Engineer: This site on the EexN family lipoprotein mixes hydrophobic helical side chains with charged and polar ones, beside a loop with exposed backbone. A binder has to cover the greasy parts while leaving the polar groups with partners.

The target sequence is: MMPSHKAHCGLLIAFLTLFMTACSSNPPVTPPSDLLNDCPHAAAPDRTNAGLANYVKAEQDALDNCNADKAALRAWASKISPAS

The starting minibinder is: GVFKRIVELVRDGRPEEIPDVVREYKKEVDDPLEFRQFALDVMAFLLKRADDAGDPDLAERAVAVAAEVMDIFQAN

Modelled complex:
């Protein structure tokens, strides 16, 4: 006895469903969201000595925060290394 | 290195050549945060020299060059 067309289609749908479930069984590891912030620029300054000096200070503070986030992200990544 | 060249250009009264040096260094640096630090260090140096200069012409030129370095840094 040969299997019917309906039985063949049912096995195919169940097979595809099983594949989709198996492919998504391992959730992705995502870094802490606090470490994924953009590195914004400071507000545009007056183009005077004082205006540019204030801008340099504001940009240095922003850069320090970005470098700290980058360092924390590297530390997080090293913890999830498959070295265990 | 490259910062020593920037210091020499100001010493030699040629601050207007600094933007070209900064543009060339931008091509060499892979890490955009490393370039941002360099550009800020150049701006800080130029502004300090403008404050310390006894020559008003050099001071005005140094501030204008610092603004040009900022424009390079903010471009993308």
């Amino acid at each position: 006895m040969m299997p019917s067309h309906k039985a063949h289609c049912g096995l195919l749908i169940a097979f595809l469903t099983l594949f989709m479930t198996a492919c998504s069984s391992n959730p992705p590891v995502t870094p802490p969201s606090d470490l994924l912030n953009d590195c914004p620029h400071a507000a545009a300054p007056d183009r005077t000595n004082a205006g540019l000096a204030n801008y340099v200070k504001a940009e240095q503070d922003a850069l320090d925060n970005c470098n700290a986030d980058k360092a924390a992200l590297r530390a997080w990544a090293s913890k999830i290394s498959p070295a265990s | 290195g490259v910062f020593k060249r920037i210091v020499e250009l100001v010493r030699d009264g040629r601050p207007e050549e600094i933007p070209d040096v900064v543009r060339e260094y931008k091509k060499e640096v892979d890490d955009p945060l490393e370039f941002r630090q360099f550009a800020l260090d150049v701006m800080a140096f130029l502004l300090k020299r403008a404050d310390d200069a006894g020559d008003p012409d050099l001071a005005e030129r140094a501030v204008a060059v610092a603004a040009e370095v900022m424009d390079i840094f903010q471009a993308n």

How do they meet?

Analyst: The binder's third helix lays Leu33, Leu40, Met43 and Leu47 along the target's helical face, while its fourth helix covers target Leu52, Tyr55 and the neighbouring loop. Every structure and every effect on binding here comes from computation, not from experiment. Each variant is built on the best design so far, the reference, and compared with it.

Engineer: What does phenylalanine in place of Leu47 do?

Analyst: It ranks worse, so leucine stays. Leucine rests against target Asn49, Leu52 and Ala53. The ring loses Asn49, and binder Asp51 also loses its hydrogen bond to that residue, suggesting that the bulkier side chain disturbs this end of the interface.

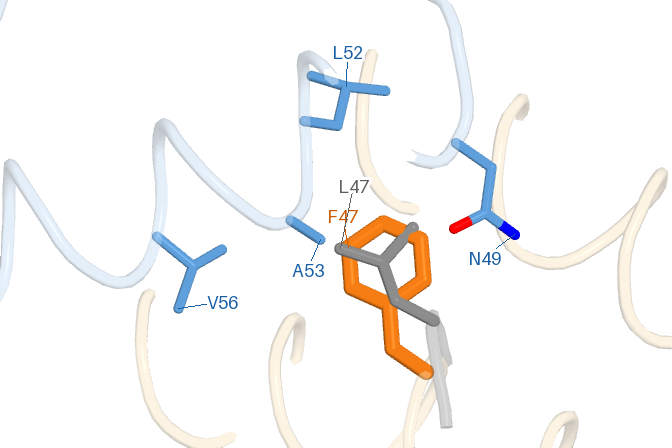
Phenylalanine (orange) in place of Leu47 (gray), with target Asn49, Leu52, Ala53 and Val56 in blue. Here and below, any dashes link polar atoms that lie close in one sampled model; a bond that most other predictions lack is treated as absent in the text.

Engineer: And alanine in place of Met70, on the fourth helix?

Analyst: That ranks better and becomes the reference. Methionine lies against target Pro45, Leu52 and Tyr55, which alanine only grazes. Binder Arg36 and the backbone of binder Phe73 gain hydrogen bonds to target His41, although Arg36 gives up its bonds to target Pro40 and Glu59. A small, helix-friendly residue may let the binder settle more comfortably against the loop.

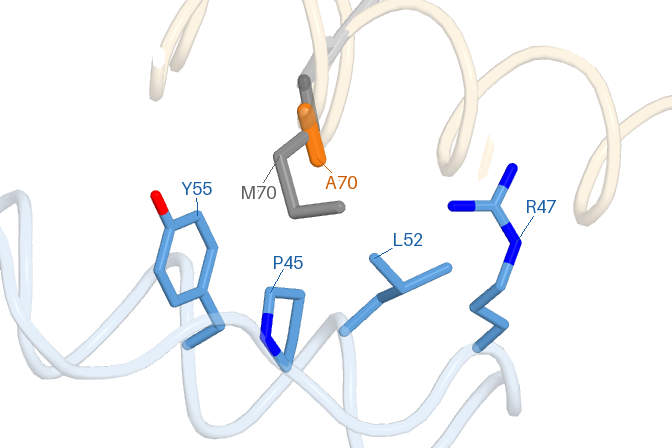
Alanine in place of Met70, near target Pro45, Leu52 and Tyr55.

Engineer: What about proline in place of Ala70?

Analyst: It ranks far worse, and alanine is kept. No reliable pose emerges, so contacts cannot be compared. Proline lacks the backbone amide hydrogen that a helix needs, and probably distorts this one.

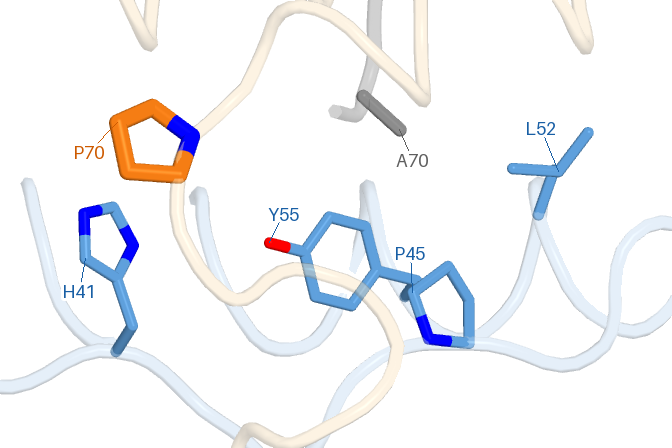
Proline in place of Ala70, overlaid on the earlier design's pose beside target His41, Pro45, Leu52 and Tyr55.

Engineer: How does leucine in place of Phe73 fare?

Analyst: This variant ranks better and is carried forward. Phenylalanine, late in the fourth helix, touches target His41, Tyr55 and Glu59. Leucine keeps the Glu59 contact and the backbone hydrogen bond to His41, while binder Met43 gains target Leu52. Less bulk here may again ease the fit.

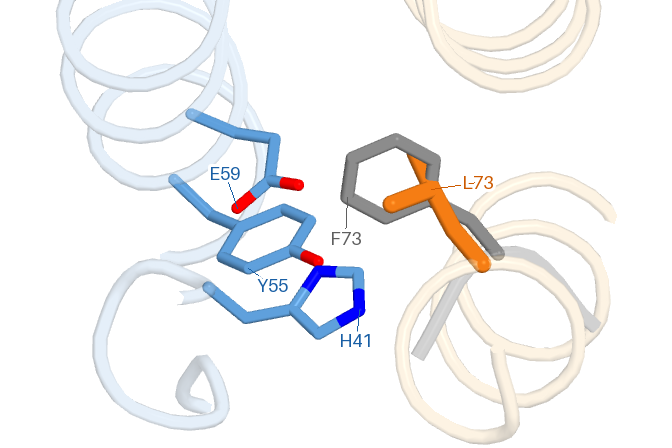
Leucine in place of Phe73, among target His41, Tyr55 and Glu59.

Engineer: Suppose we combine phenylalanine in place of Leu47 with glutamate in place of Gln74.

Analyst: The pair ranks far worse and is dropped. Phenylalanine holds only target Leu52, and binder Asp51 again loses target Asn49. Glutamine hydrogen-bonds to target Tyr55 and the Ala42 backbone, whereas glutamate merely leans on target Ala44 and Tyr55. A carboxylate cannot donate hydrogen bonds as an amide does, which may add to the penalty already seen for phenylalanine.

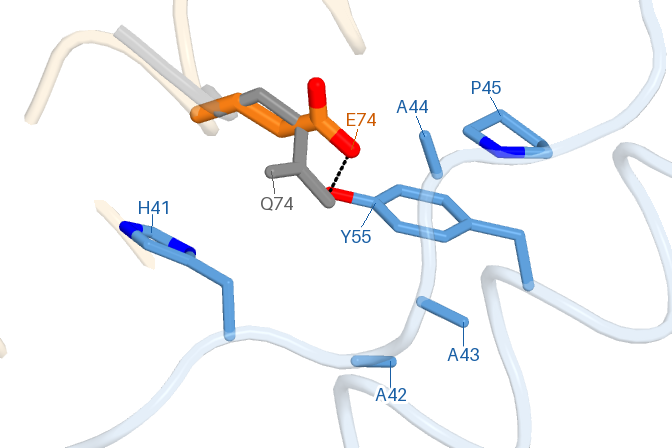
Glutamate in place of Gln74, beside target Tyr55 and the loop from His41 to Pro45.

Engineer: What about glutamine in place of Leu40, with serine in place of Asn76?

Analyst: They rank about the same as the reference, which stands. Glutamine trades leucine's contact with target Val56 for a hydrogen bond to target Gln60. At the binder's tail, serine makes a backbone hydrogen bond to target His41, which asparagine hardly reaches. Gains and losses may cancel.

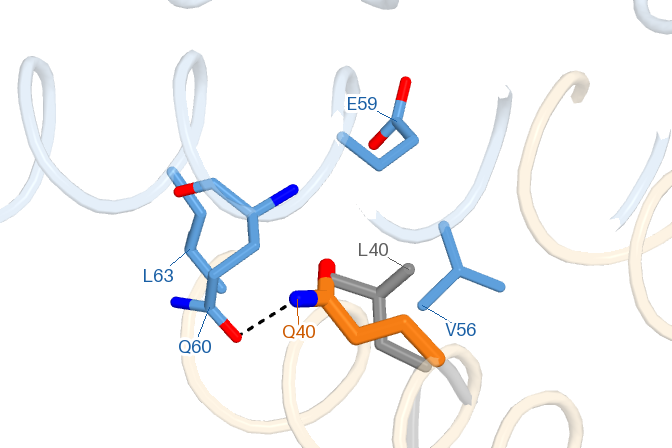
Glutamine in place of Leu40, facing target Val56, Glu59, Gln60 and Leu63.

Engineer: And valine in place of Ala66, together with alanine in place of Asp71?

Analyst: The ranking is essentially unchanged, and neither is kept. On the fourth helix, valine makes fuller contact with target Leu52, but binder Met43 loses it, and the salt bridge from Asp71 to target Arg47 disappears. Either these changes matter little or they offset each other.

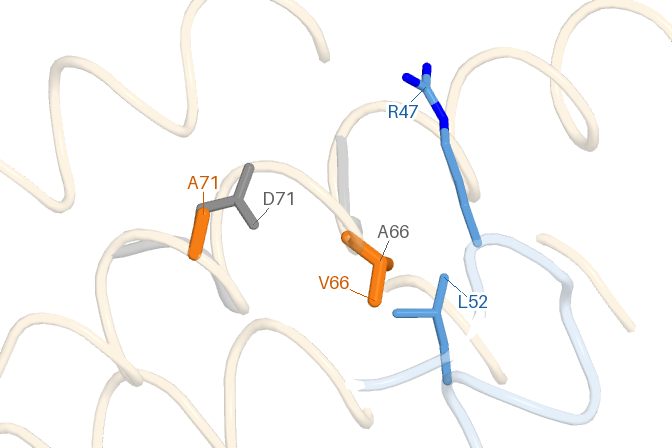
Valine in place of Ala66 and alanine in place of Asp71, with target Arg47 and Leu52.

Engineer: What happens with phenylalanine in place of Leu33?

Analyst: It ranks about level, so the reference holds. Leucine already covers target Cys39, Leu63 and Cys66. The ring extends to target Lys70, but binder Arg36 stops resting on Cys39, and no net benefit is predicted.

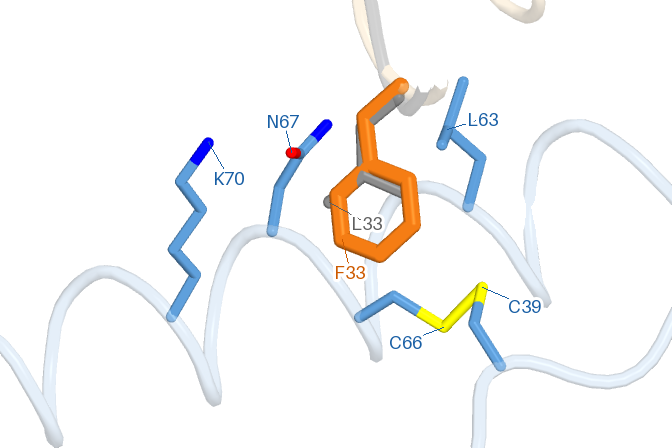
Phenylalanine in place of Leu33, near target Cys39, Leu63, Cys66 and Lys70.

Engineer: And isoleucine in place of Leu33?

Analyst: That ranks worse and is set aside. Isoleucine keeps target Leu63 but loses Cys39 and Cys66, and binder Arg36 and Leu73 lose their hydrogen bonds to target His41. Branching next to the backbone seems to cover this patch less well than leucine or a ring does.

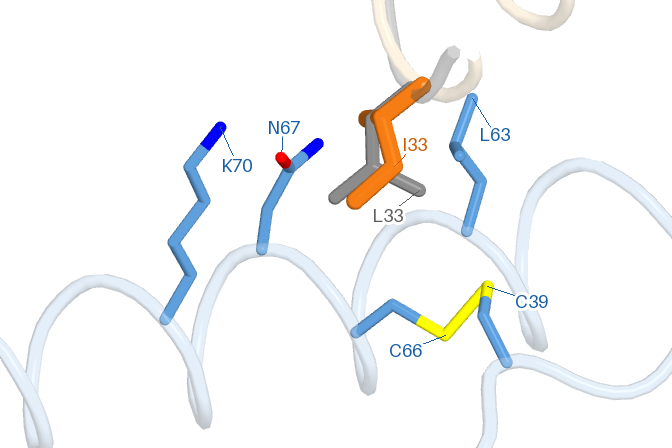
Isoleucine in place of Leu33, near target Cys39, Leu63 and Cys66.

Engineer: How about isoleucine in place of Leu40?

Analyst: The variant ranks about the same, and leucine remains. Contact shifts from target Val56 to Leu63, while Glu59 and Gln60 stay covered. This position in the middle of the third helix appears to tolerate different shapes.

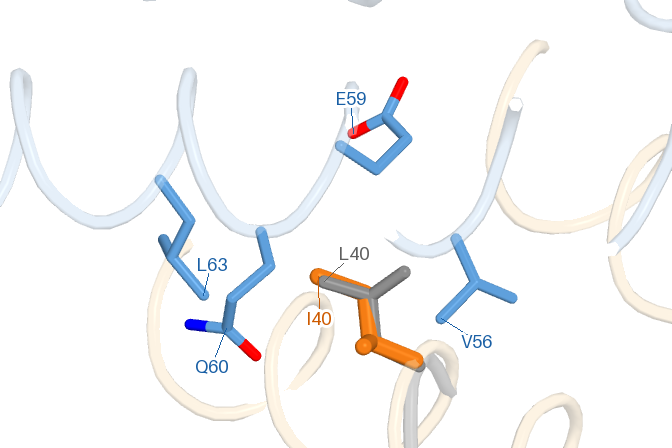
Isoleucine in place of Leu40, facing target Val56, Glu59, Gln60 and Leu63.

Engineer: What comes of isoleucine in place of Leu47 plus valine in place of Ala70?

Analyst: Together they rank worse, so both are discarded. Isoleucine loses target Asn49, and valine adds target Pro45 to alanine's contact with Tyr55. Elsewhere, binder Leu33 loses target Cys39 and binder Met43 loses target Leu52. Both new residues branch at the beta carbon, which helices tend to disfavor, but either could be responsible.

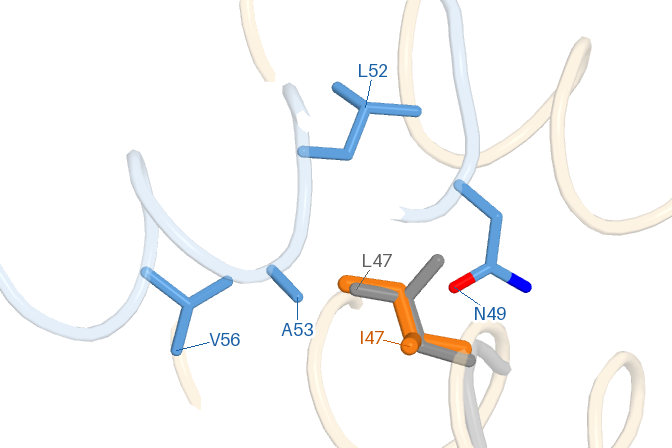
Isoleucine in place of Leu47, beside target Asn49, Leu52 and Ala53.

Engineer: And tyrosine in place of Leu33, with serine in place of Asn76?

Analyst: This combination ranks better and takes over as the reference. Tyrosine retains target Cys39, Leu63 and Cys66 and adds Lys70. Serine forms its backbone hydrogen bond to target His41, and binder Leu73 gains target Tyr55. Neither substitution can take the credit alone. Phenylalanine makes the same contacts as tyrosine without a gain, and serine brings none when paired with binder Gln40, so contacts do not fully explain the result.

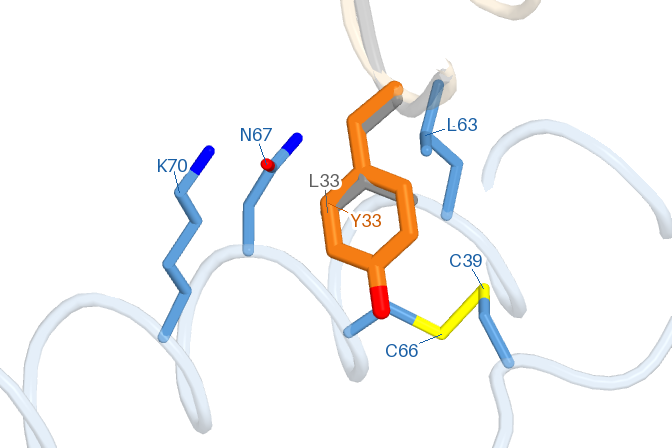
Tyrosine in place of Leu33, near target Cys39, Leu63, Cys66 and Lys70.

Engineer: What does threonine in place of Asp71 do?

Analyst: It leaves the ranking about where it is, and aspartate stays. The salt bridge to target Arg47 gives way to a glancing contact, with nothing gained elsewhere. That bridge probably contributes little, as is common where water competes for the charges.

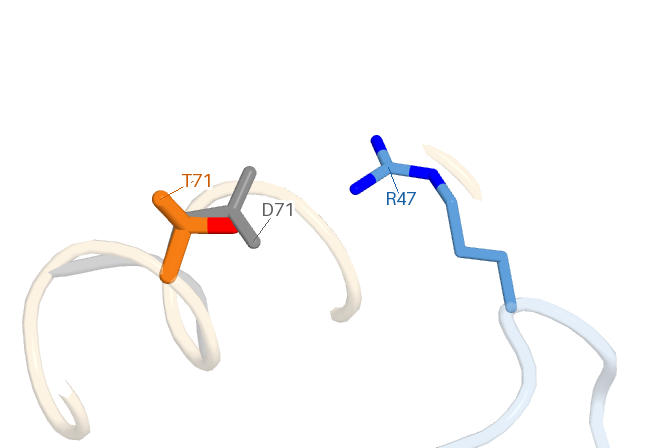
Threonine in place of Asp71, opposite target Arg47.

Engineer: How does histidine in place of Gln74 compare?

Analyst: It ranks roughly level and is not adopted. Both residues touch target His41 and Tyr55 and make a backbone hydrogen bond to His41. Histidine loses the bond to the target's Ala42 backbone, but bonds to Tyr55 and reaches Ala44, apparently an even exchange.

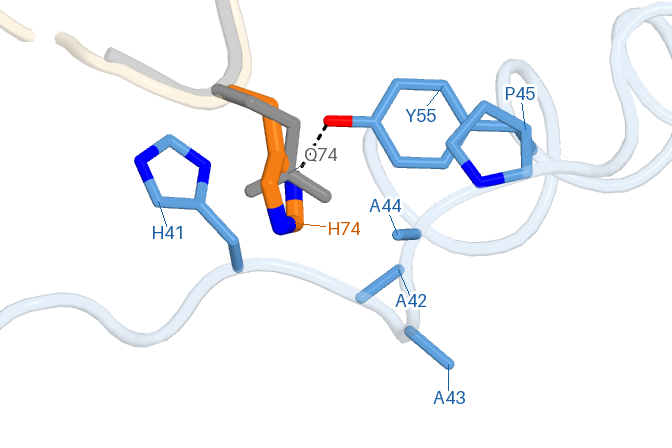
Histidine in place of Gln74, with target His41, Ala42, Ala44 and Tyr55.

Engineer: What about tryptophan in place of Leu73 and lysine in place of Gln74?

Analyst: That variant ranks far worse, leaving the reference intact. The original pair engages target His41, Ala42, Tyr55 and Glu59, while the new one yields no dependable model of the complex. Crowding by tryptophan would fit leucine's advantage over phenylalanine, but lysine's share cannot be separated.

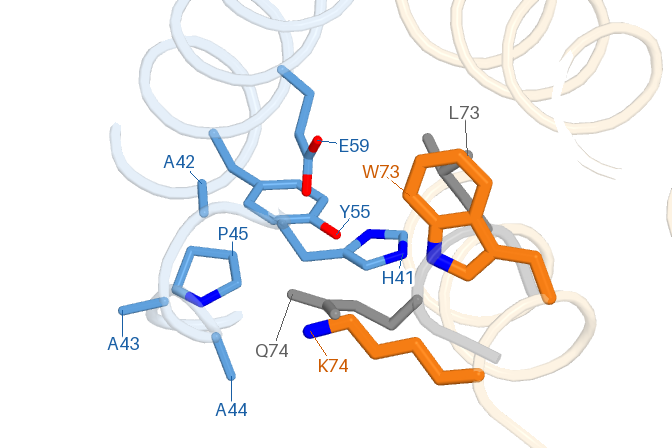
Tryptophan in place of Leu73 and lysine in place of Gln74, with target His41, Ala42, Tyr55 and Glu59.

Engineer: And glutamate in place of Asp51, with threonine in place of Val63?

Analyst: The ranking hardly moves, and neither is retained. Glutamate loses aspartate's hydrogen bond to target Asn49, while threonine, on the fourth helix, touches Asn49 just as valine does. Its similar shape may be enough at this polar edge.

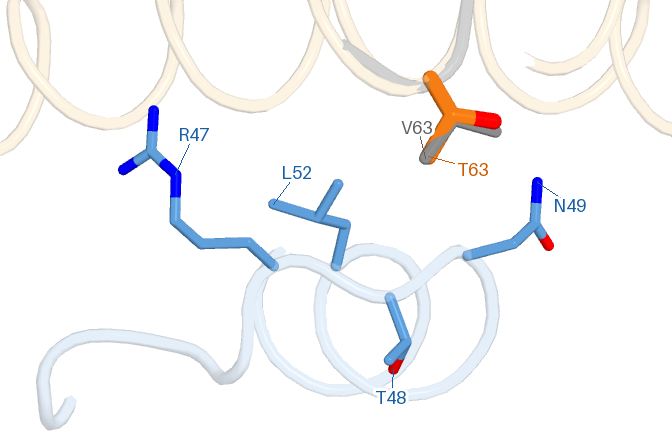
Threonine in place of Val63, near target Thr48, Asn49 and Leu52.

Engineer: What about serine in place of Asp51?

Analyst: It ranks about the same, so aspartate remains on the third helix. The shorter serine only brushes target Asn49, and binder Val63 picks up target Thr48. The hydrogen bond to Asn49 looks dispensable, so its loss alone is unlikely to explain the penalty for binder Phe47.

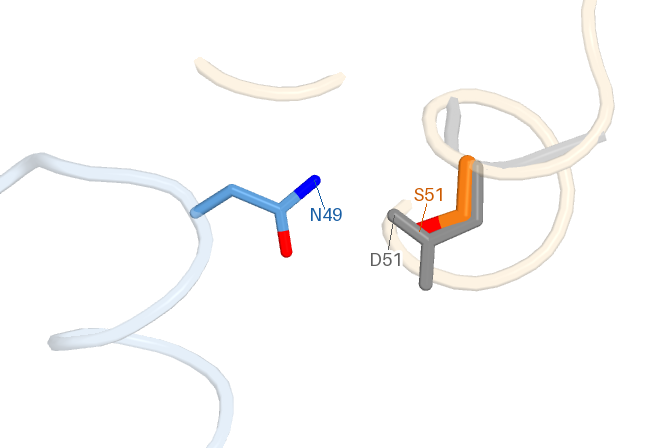
Serine in place of Asp51, beside target Asn49.

Engineer: Which design is best overall?

Analyst: The one with tyrosine in place of Leu33, alanine in place of Met70, leucine in place of Phe73 and serine in place of Asn76. It ranks far better than the start, and its interface is predicted with confidence.

Its sequence is: GVFKRIVELVRDGRPEEIPDVVREYKKEVDDPYEFRQFALDVMAFLLKRADDAGDPDLAERAVAVAAEVADILQAS

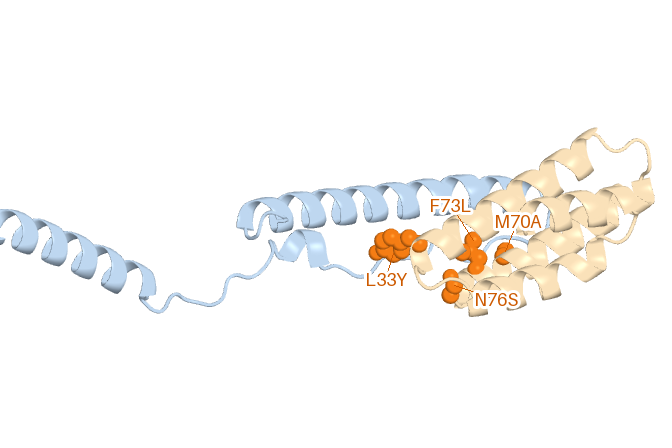
The whole final complex, with the target pale blue, the binder pale orange and side chains that differ from the start as orange spheres.

Engineer: So what does this target want from a binder?

Analyst: The predictions favor a largely hydrophobic stripe on the third helix. Binder Tyr33, in company with Ser76, covers target Cys39, Leu63, Cys66 and Lys70. Binder Met43 and the more tolerant Leu40 meet target Val56, and binder Leu47 fits against target Asn49, Leu52 and Ala53. Binder Arg36 and Gln37 supply hydrogen bonds alongside, though neither they nor Met43 are varied.

On the fourth helix, the predictions favor modest bulk: alanine at 70, leucine at 73, and glutamine or histidine at 74 to hydrogen-bond around target His41 and Tyr55. The polar links from binder Asp51 and Asp71 seem optional. The binder substitutions to avoid are proline at 70, isoleucine at 33 and phenylalanine at 47. Isoleucine at 47, valine at 70, tryptophan at 73 and either glutamate or lysine at 74 are also suspect, though each appears only in a pair.